Scientist: The target is immunity protein 51 of a polymorphic toxin system from Mycobacteriaceae, or possibly one domain of it: MDPFFLDDEDPASVALLLSTGDLTVDAAVEAHGHTPNGDFWTGVAEYLISNYRPDLSDVFEFDPEAGTFAAYGNRDQLLALADLMRPAVTDSDAIGALISTATAAGHEFDD

The starting antibody Fv is: VH: EVQLQQSGAELVKPGASVKLSCTASGFTITEDSIHWVKQRPEQGLEWIGRILPGVGITKYDPKFQGKATITADTSSNTAYLQLSSLTSEDTAVYYCARDKYFLYWGQGTTLTVSS VL: DIVLTQSQKFMSTSVGDRVSVTCKASQNLEDYFAWYQQKPGQSPKALIYSASTRASGVPDRFTGSGSGTDFTLTISNVQSEDLAEYFCQQAYTLPRTFGGGTKLEIK

In silico complex, binder last:
């Protein structure tokens, strides 16, 4: 799950979590004019879902905070979301390219 | 080997605060949840709350809201339980435990609140 | 909160016997259920999780069974070292809750 954490201690309320603010990609996010907080990574999730996994549209509830990305939903779908997001969270070139492409497509990050 | 080592017994006066520690070895506390459990002979085992140290998120039983504060220091691989405004009702053995099924338990810390 | 009831607080048995400790839940837990052993002067030790899976290092004479609302810990061929208190616990939701315990005495 690295860098994500799956909280499955309540099977009725499974969460995919990411601690934000100390990732190696943070500098690239800031260089592209964004704050790498929970709202930003929620925007990344929404963009990736709409463009690559539309089958995951509307299956999650997002509850971001300044220091935390949080998504609630089905365990297997949350694992798929983690896999979808991992390149952006771990690769500065990937997140930089994502921001540029998403911005050009009119996507708004609520960071 | 996975171990949870708890701080030693405490004797404290009513109205004070205390901070109990739980240090992990054999795993990194950011890998899992750390839970705190209170045991009194007549009240049995009571879940206090837990922390997810990797993200700093806590949950508490409503009975312990305002009484207990759970924190973690990932650099020392240690979770903490702070208890405030101590009364005789807080006299108990306190355990930390790892993961959702409490597969690993600390040895317990005896807290005695006495004037 | 989910209430767990262990109707027998004390049980007495002899070495070699088979005993069953029961636990009833106030609602369906599926298999989100565990058993713990606490020997005198020691911390609890996990015996069974997911209703029927033995924790690492637990002898196969300890068996968990049941699902939903009715759960049983069976100890076959009881040994003198099984003198302990046995607690059930639900893992269905937070807050976690425990049964009141069953003290097993060995004659």
């Amino acid at each position: 799950m690295d860098p994500f954490f799956l909280d499955d201690e309540d099977p009725a309320s499974v969460a995919l979590l990411l601690s934000t603010g100390d990732l190696t990609v943070d500098a690239a996010v800031e260089a592209h004019g964004h704050t790498p907080n929970g709202d930003f990574w929620t925007g990344v999730a929404e963009y990736l879902i709409s463009n690559y996994r539309p089958d995951l549209s509307d299956v999650f509830e997002f509850d971001p905070e300044a220091g935390t990305f949080a998504a609630y939903g089905n365990r297997d779908q949350l694992l798929a979301l983690a896999d979808l997001m991992r390149p952006a969270v771990t690769d500065s070139d990937a997140i930089g390219a994502l921001i540029s492409t998403a911005t050009a497509a009119g996507h708004e990050f609520d960071d | 080997e996975v171990q949870l080592q708890q701080s030693g017994a405490e004797l404290v006066k009513p109205g004070a605060s205390v901070k109990l520690s739980c240090t992990a070895s054999g795993f990194t506390i950011t890998e899992d949840s750390i839970h705190w459990v209170k045991q009194r002979p007549e009240q049995g085992l009571e879940w206090i709350g837990r922390i997810l140290p990797g993200v700093g998120i806590t949950k508490y039983d409503p009975k312990f809201q305002g009484k207990a504060t759970i924190t973690a220091d990932t650099s020392s691989n240690t979770a903490y339980l702070q208890l405030s405004s101590l009364t005789s009702e807080d006299t108990a053995v306190y355990y930390c435990a790892r993961d959702k099924y409490f597969l690993y338990w600390g040895q317990g810390t005896t807290l005695t609140v006495s004037s | 909160d989910i209430v767990l009831t262990q109707s027998q607080k004390f049980m007495s048995t002899s070495v070699g016997d088979r005993v069953s400790v029961t636990c009833k839940a106030s609602q369906n837990l599926e298999d989100y259920f565990a058993w713990y052993q606490q020997k005198p002067g020691q911390s609890p030790k996990a015996l069974i999780y997911s209703a029927s899976t033995r924790a690492s290092g637990v002898p196969d004479r300890f068996t968990g069974s049941g699902s939903g609302t009715d759960f049983t810990l069976t100890i076959s061929n009881v040994q003198s070292e099984d003198l302990a208190e046995y607690f059930c616990q639900q893992a269905y939701t937070l807050p976690r809750t425990f049964g009141g315990g069953t003290k097993l005495e060995i004659k």

How does it sit?

Colleague: All structures and binding outcomes here are computed, with no experiment behind them. H: and L: mark the antibody's heavy and light chains, each numbered sequentially, and unprefixed residues are the target's.

The Fv meets an acidic loop and the neighboring strands. H:R50 forms salt bridges with D7 and E9, and H:K100 with D8. H:S33 and H:H35 hydrogen-bond to E9, L:R96 to its backbone, and L:T93 to D10. L:Y32 rests against P11, while H:L52, H:V55 and H:I57 cover the strands.

Scientist: What does H:D32F/L:Y92N do? H:D32 sits near the like-charged E9, and L:Y92 grazes D10 and P11.

Colleague: That mutant ranks far lower than the start. It has no reliable placement on the target, so there are no new contacts to explain why.

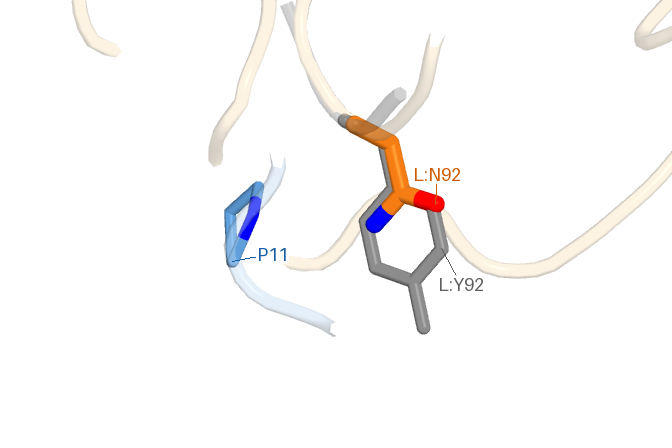
L:Y92N beside target P11, with the old side chain gray, the new one orange and the target's residues blue. Throughout, dashed lines are the polar contacts of just the one model drawn; some don't hold up in repeat predictions, and the text doesn't count them.

Scientist: How about H:T30I/L:Y32I? The threonine brushes F5, and the tyrosine lies against P11.

Colleague: It is expected to be a much weaker binder, and its position is uncertain. Aromatic rings stack well on proline, so losing the ring may hurt, though H:T30I could too.

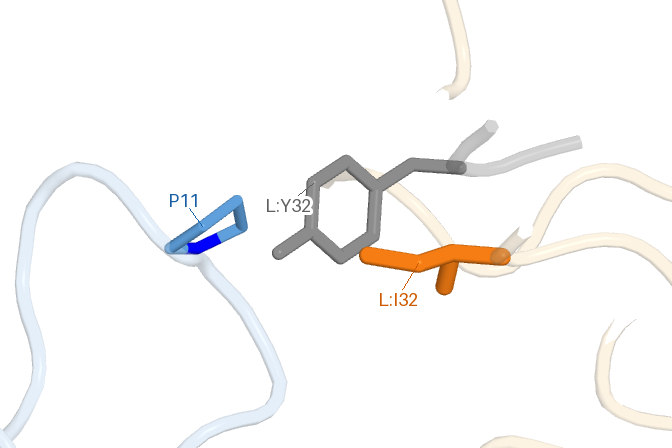
L:Y32I with target P11.

Scientist: H:I57 contacts L17, and L:R96 bonds to the E9 backbone. What happens with H:I57T/L:R96Y?

Colleague: The ranking is far worse, with no dependable model of the complex. Giving up both nonpolar surface and a positive charge near an acidic loop is a plausible cause.

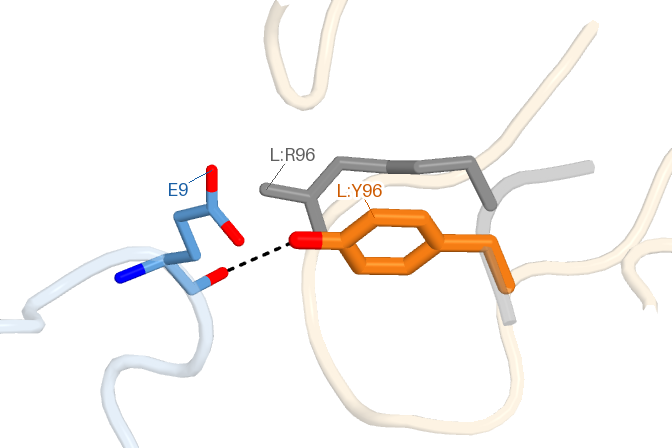
L:R96Y with target E9.

Scientist: And H:L52F/L:Y92N? The leucine sits against F5 and D7, and the tyrosine skims D10 and P11.

Colleague: By the score it is far inferior, and again the docking is unresolved. Phenylalanine may be too bulky there, but L:Y92N was in an earlier poor mutant too. We still have the starting design.

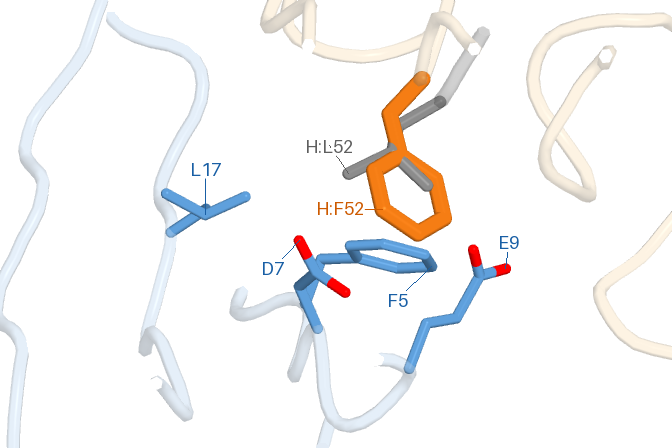
H:L52F among target F5, D7, E9 and L17.

Scientist: Take L:Y32F/L:L94F. L:Y32 leans on P11, and L:L94 has no consistent target contact.

Colleague: This ranks higher and becomes the best design so far. L:F32 stays against P11, and L:F94 reaches E9 and D10. The H:K100 backbone gains a hydrogen bond to E9, while L:T93 loses its bond to D10. The larger ring at L:94 probably covers more of the loop, though the mutations aren't separated.

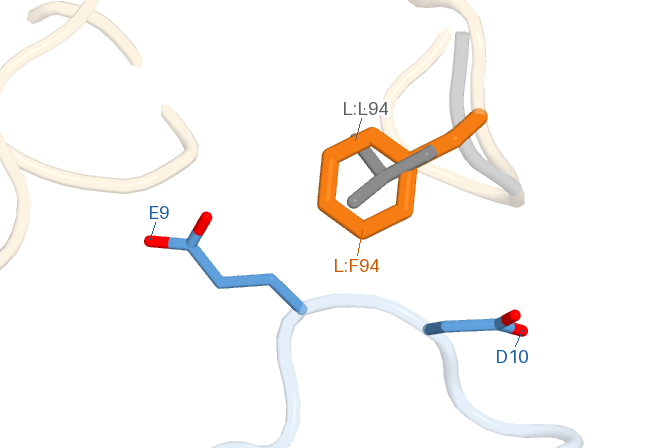
L:L94F with target E9 and D10.

Scientist: From there, what about H:K100Y/L:F94L? The lysine pairs with D8 and touches E9, and the phenylalanine covers E9 and D10.

Colleague: The pair is predicted to weaken binding greatly, and no trustworthy arrangement emerges. The start accommodated leucine at L:94, so I suspect the lost lysine charge adds to the cost.

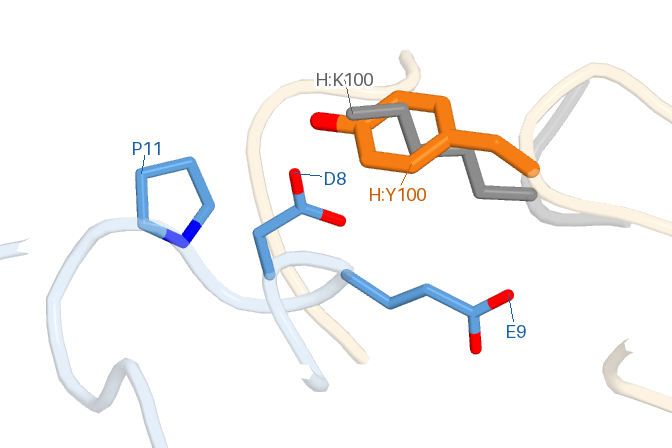
H:K100Y near target D8, E9 and P11.

Scientist: Now H:D99N/L:F94Y. H:D99 only just reaches E9, and L:F94 lies along E9 and D10.

Colleague: It ranks far below the best design so far. Both changes are chemically modest, and without a credible bound structure the drop is unexplained.

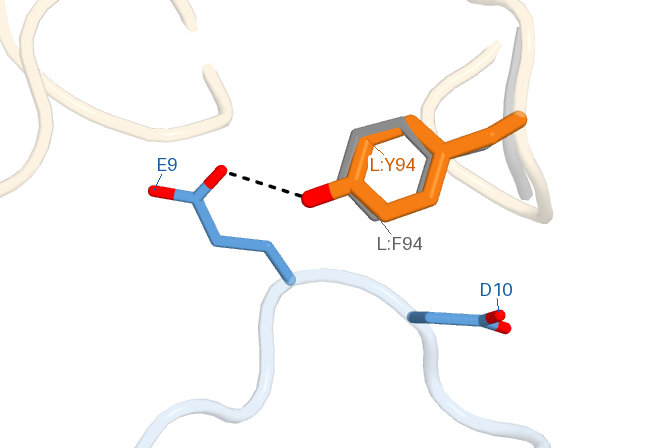
L:F94Y with target E9 and D10.

Scientist: H:V55 touches L17 and S19, while L:Y92 is at the fringe of D10 and P11. How does H:V55F/L:Y92L fare?

Colleague: It is expected to be a much stronger binder, so both mutations carry forward. H:F55 spreads across F5, L17, L18, S19 and T68, whereas L:L92 stays peripheral. The likely gain is the ring burying a partly hydrophobic strand surface that valine only partly covered.

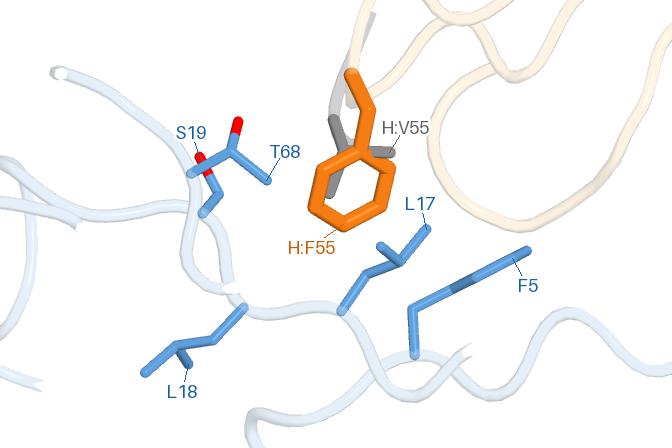
H:V55F against target F5, L17, L18, S19 and T68.

Scientist: What of H:D32Q/H:R50Q? That replaces the aspartate near E9 and the arginine bridging D7 and E9.

Colleague: That ranks much worse. H:Q32 brushes F5, and H:Q50 makes only faint contact with E9. H:I57 leaves L17, and H:K100 trades its D8 salt bridge for a backbone hydrogen bond. L:R96 gains a salt bridge to E9, but that apparently can't make up for the lost charge pairs.

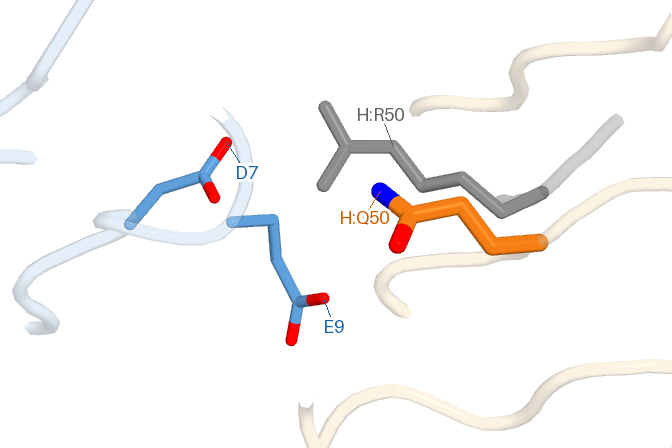
H:R50Q with target D7 and E9.

Scientist: Suppose we revert with H:F55V/L:F32Y. H:F55 spans the strand surface, and L:F32 meets P11.

Colleague: The mutant is inferior by the score. H:V55 retreats to L17 and S19, while L:Y32 still meets P11. That points to the shrunken strand contact.

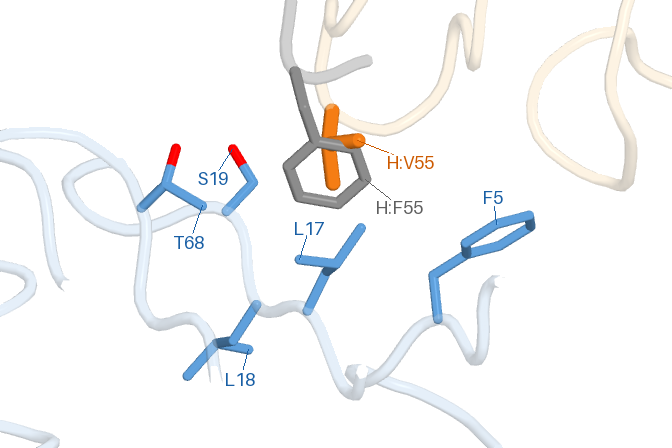
H:F55V with target F5, L17, L18, S19 and T68.

Scientist: And H:R50K/L:F32Y, changing the arginine paired with D7 and E9 and the ring on P11?

Colleague: It ranks about level, so the best design so far stands. H:K50 keeps both salt bridges, and L:Y32 keeps P11. Positive charge seems to be what counts at H:50. The tyrosine looks tolerated, which further implicates H:F55V in the previous drop.

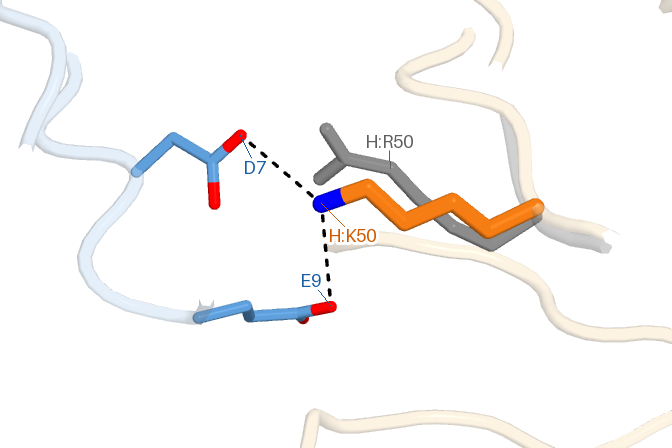
H:R50K with target D7 and E9.

Scientist: H:G54 has a glancing contact with S19, and H:D99 with E9. What comes of H:G54Q/H:D99G?

Colleague: It is predicted to strengthen binding and becomes the best design so far. H:Q54 settles against S19, H:G99 remains marginal to E9, and the H:K100 backbone loses its bond to E9. Added contact could help, as could removing an acid near an acidic loop. I can't divide the credit.

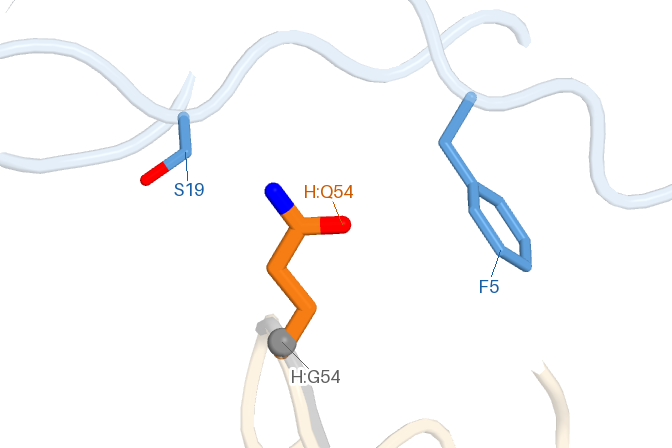
H:G54Q near target F5 and S19.

Scientist: Consider L:F32W/L:R96N. The ring sits on P11, and the arginine bonds to the E9 backbone.

Colleague: This one ranks lower. Neither new residue holds a lasting target contact, although H:K100 picks up backbone hydrogen bonds with E9. Tryptophan may fit poorly over the proline, and asparagine is probably too short to replace arginine.

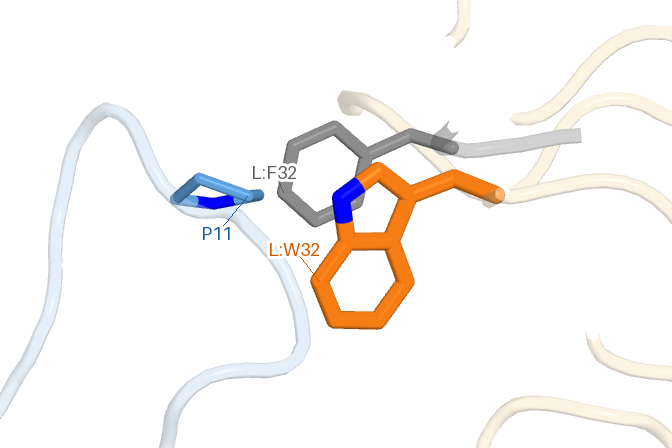
L:F32W with target P11.

Scientist: How does H:F55M/L:F94E compare? It replaces the rings on the strands and on E9 and D10.

Colleague: Expect a far weaker binder. H:M55 keeps only F5 and S19. L:E94 still contacts the loop, and its backbone bonds to D10, but its charge sits close to E9 and D10. H:S33, H:R50 and H:L52 press against E9, while H:R50 loses its salt bridge there and H:K100 its contact. Repulsion and reduced coverage probably both contribute.

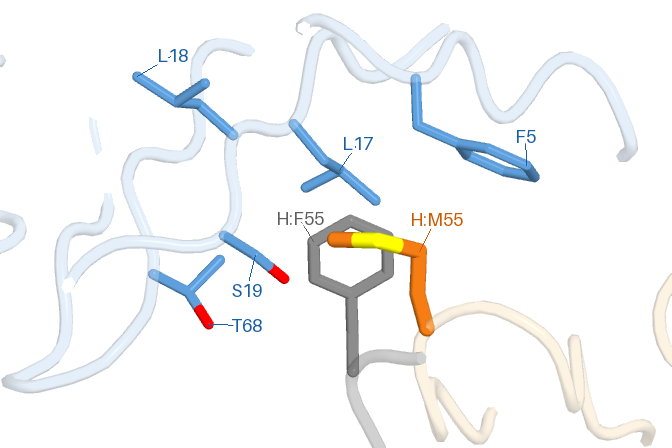
H:F55M with target F5, L17, L18, S19 and T68.

Scientist: Then H:D32E/L:R96S? The aspartate neighbors E9, and the arginine holds the E9 backbone.

Colleague: It ranks worse, and neither replacement engages the target consistently. Moving the acid away from E9 ought to be harmless, so the lost arginine bond is the likelier cause.

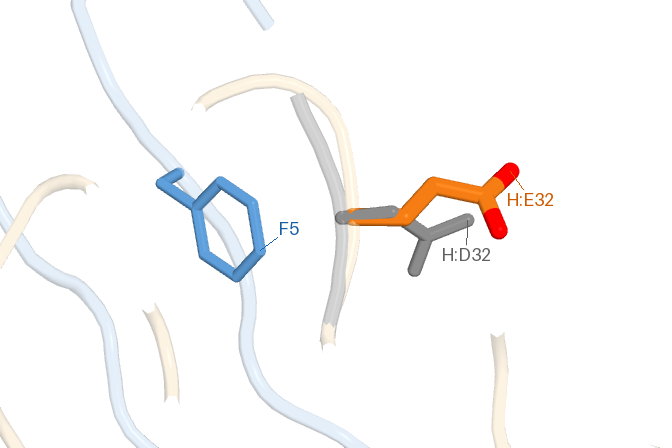
H:D32E near target F5.

Scientist: H:S33 hydrogen-bonds to E9, and H:L52 contacts F5 and D7. What does H:S33G/H:L52V give?

Colleague: Predicted binding weakens sharply. H:G33 merely skims F5 and E9, and H:V52 keeps F5 but loses D7. Trimming both probably loosens the fit and leaves the E9 carboxylate short of a partner.

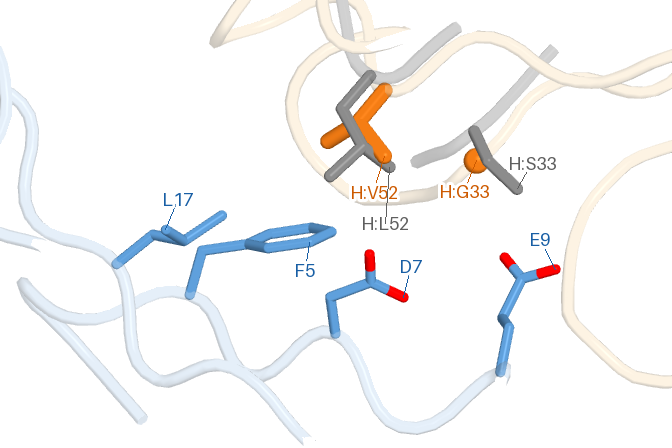
H:L52V and H:S33G among target F5, D7, E9 and L17.

Scientist: And L:F32P/L:F94I, replacing the rings against P11 and against E9 and D10?

Colleague: It is far inferior by the score. L:P32 loses steady contact, and L:I94 keeps only D10. New salt bridges join H:K59 to D10 and L:R96 to E9, but H:R50 loses its bridge to E9 and L:R96 its backbone bond. The rings may help hold the loop in register with its polar partners.

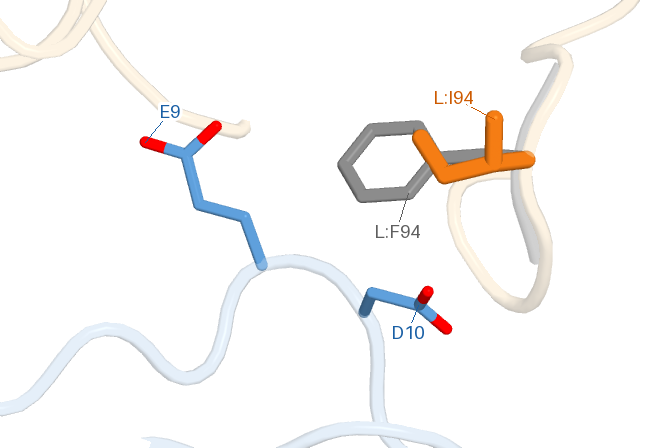
L:F94I with target E9 and D10.

Scientist: Which design comes out best overall?

Colleague: The one carrying H:G54Q/H:V55F/H:D99G/L:Y32F/L:Y92L/L:L94F. It ranks far higher than the start, and its modelled interface is confident. Its sequence is: VH: EVQLQQSGAELVKPGASVKLSCTASGFTITEDSIHWVKQRPEQGLEWIGRILPQFGITKYDPKFQGKATITADTSSNTAYLQLSSLTSEDTAVYYCARGKYFLYWGQGTTLTVSS VL: DIVLTQSQKFMSTSVGDRVSVTCKASQNLEDFFAWYQQKPGQSPKALIYSASTRASGVPDRFTGSGSGTDFTLTISNVQSEDLAEYFCQQALTFPRTFGGGTKLEIK

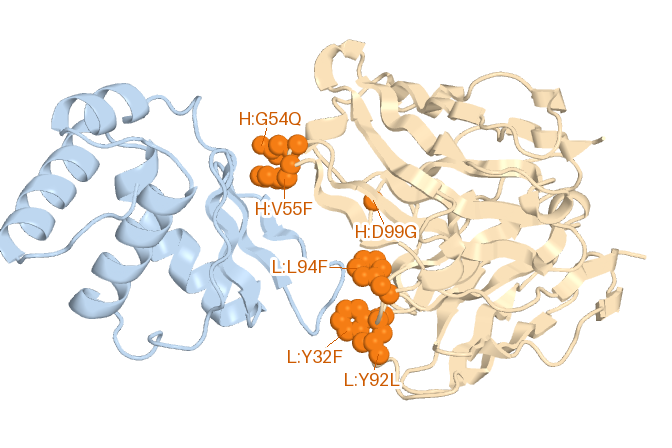
The whole final complex, with the target pale blue, the binder pale orange and the side chains that differ from the start as orange spheres.

Scientist: So what does this target want from a binder?

Colleague: The predictions favor positive charges and hydrogen-bond donors around D7, D8 and E9. That means arginine or lysine at H:50, lysine at H:100 and arginine at L:96, with H:S33 and H:H35 bonding to E9.

They also favor fitted nonpolar contacts: phenylalanine at H:55 across the strands, supported by H:L52 and H:I57, phenylalanine at L:94 along E9 and D10, and phenylalanine or tyrosine at L:32 on P11. Glutamine at H:54 with glycine at H:99 is favored as a pair.

Avoid neutralizing the basic residues, placing an acid at L:94, or shrinking the side chains on the strands. Bigger isn't automatically better, since mutants with H:F52, L:W32 or L:Y94 all rank lower. Because the mutations come in pairs, these single-position preferences remain inferences.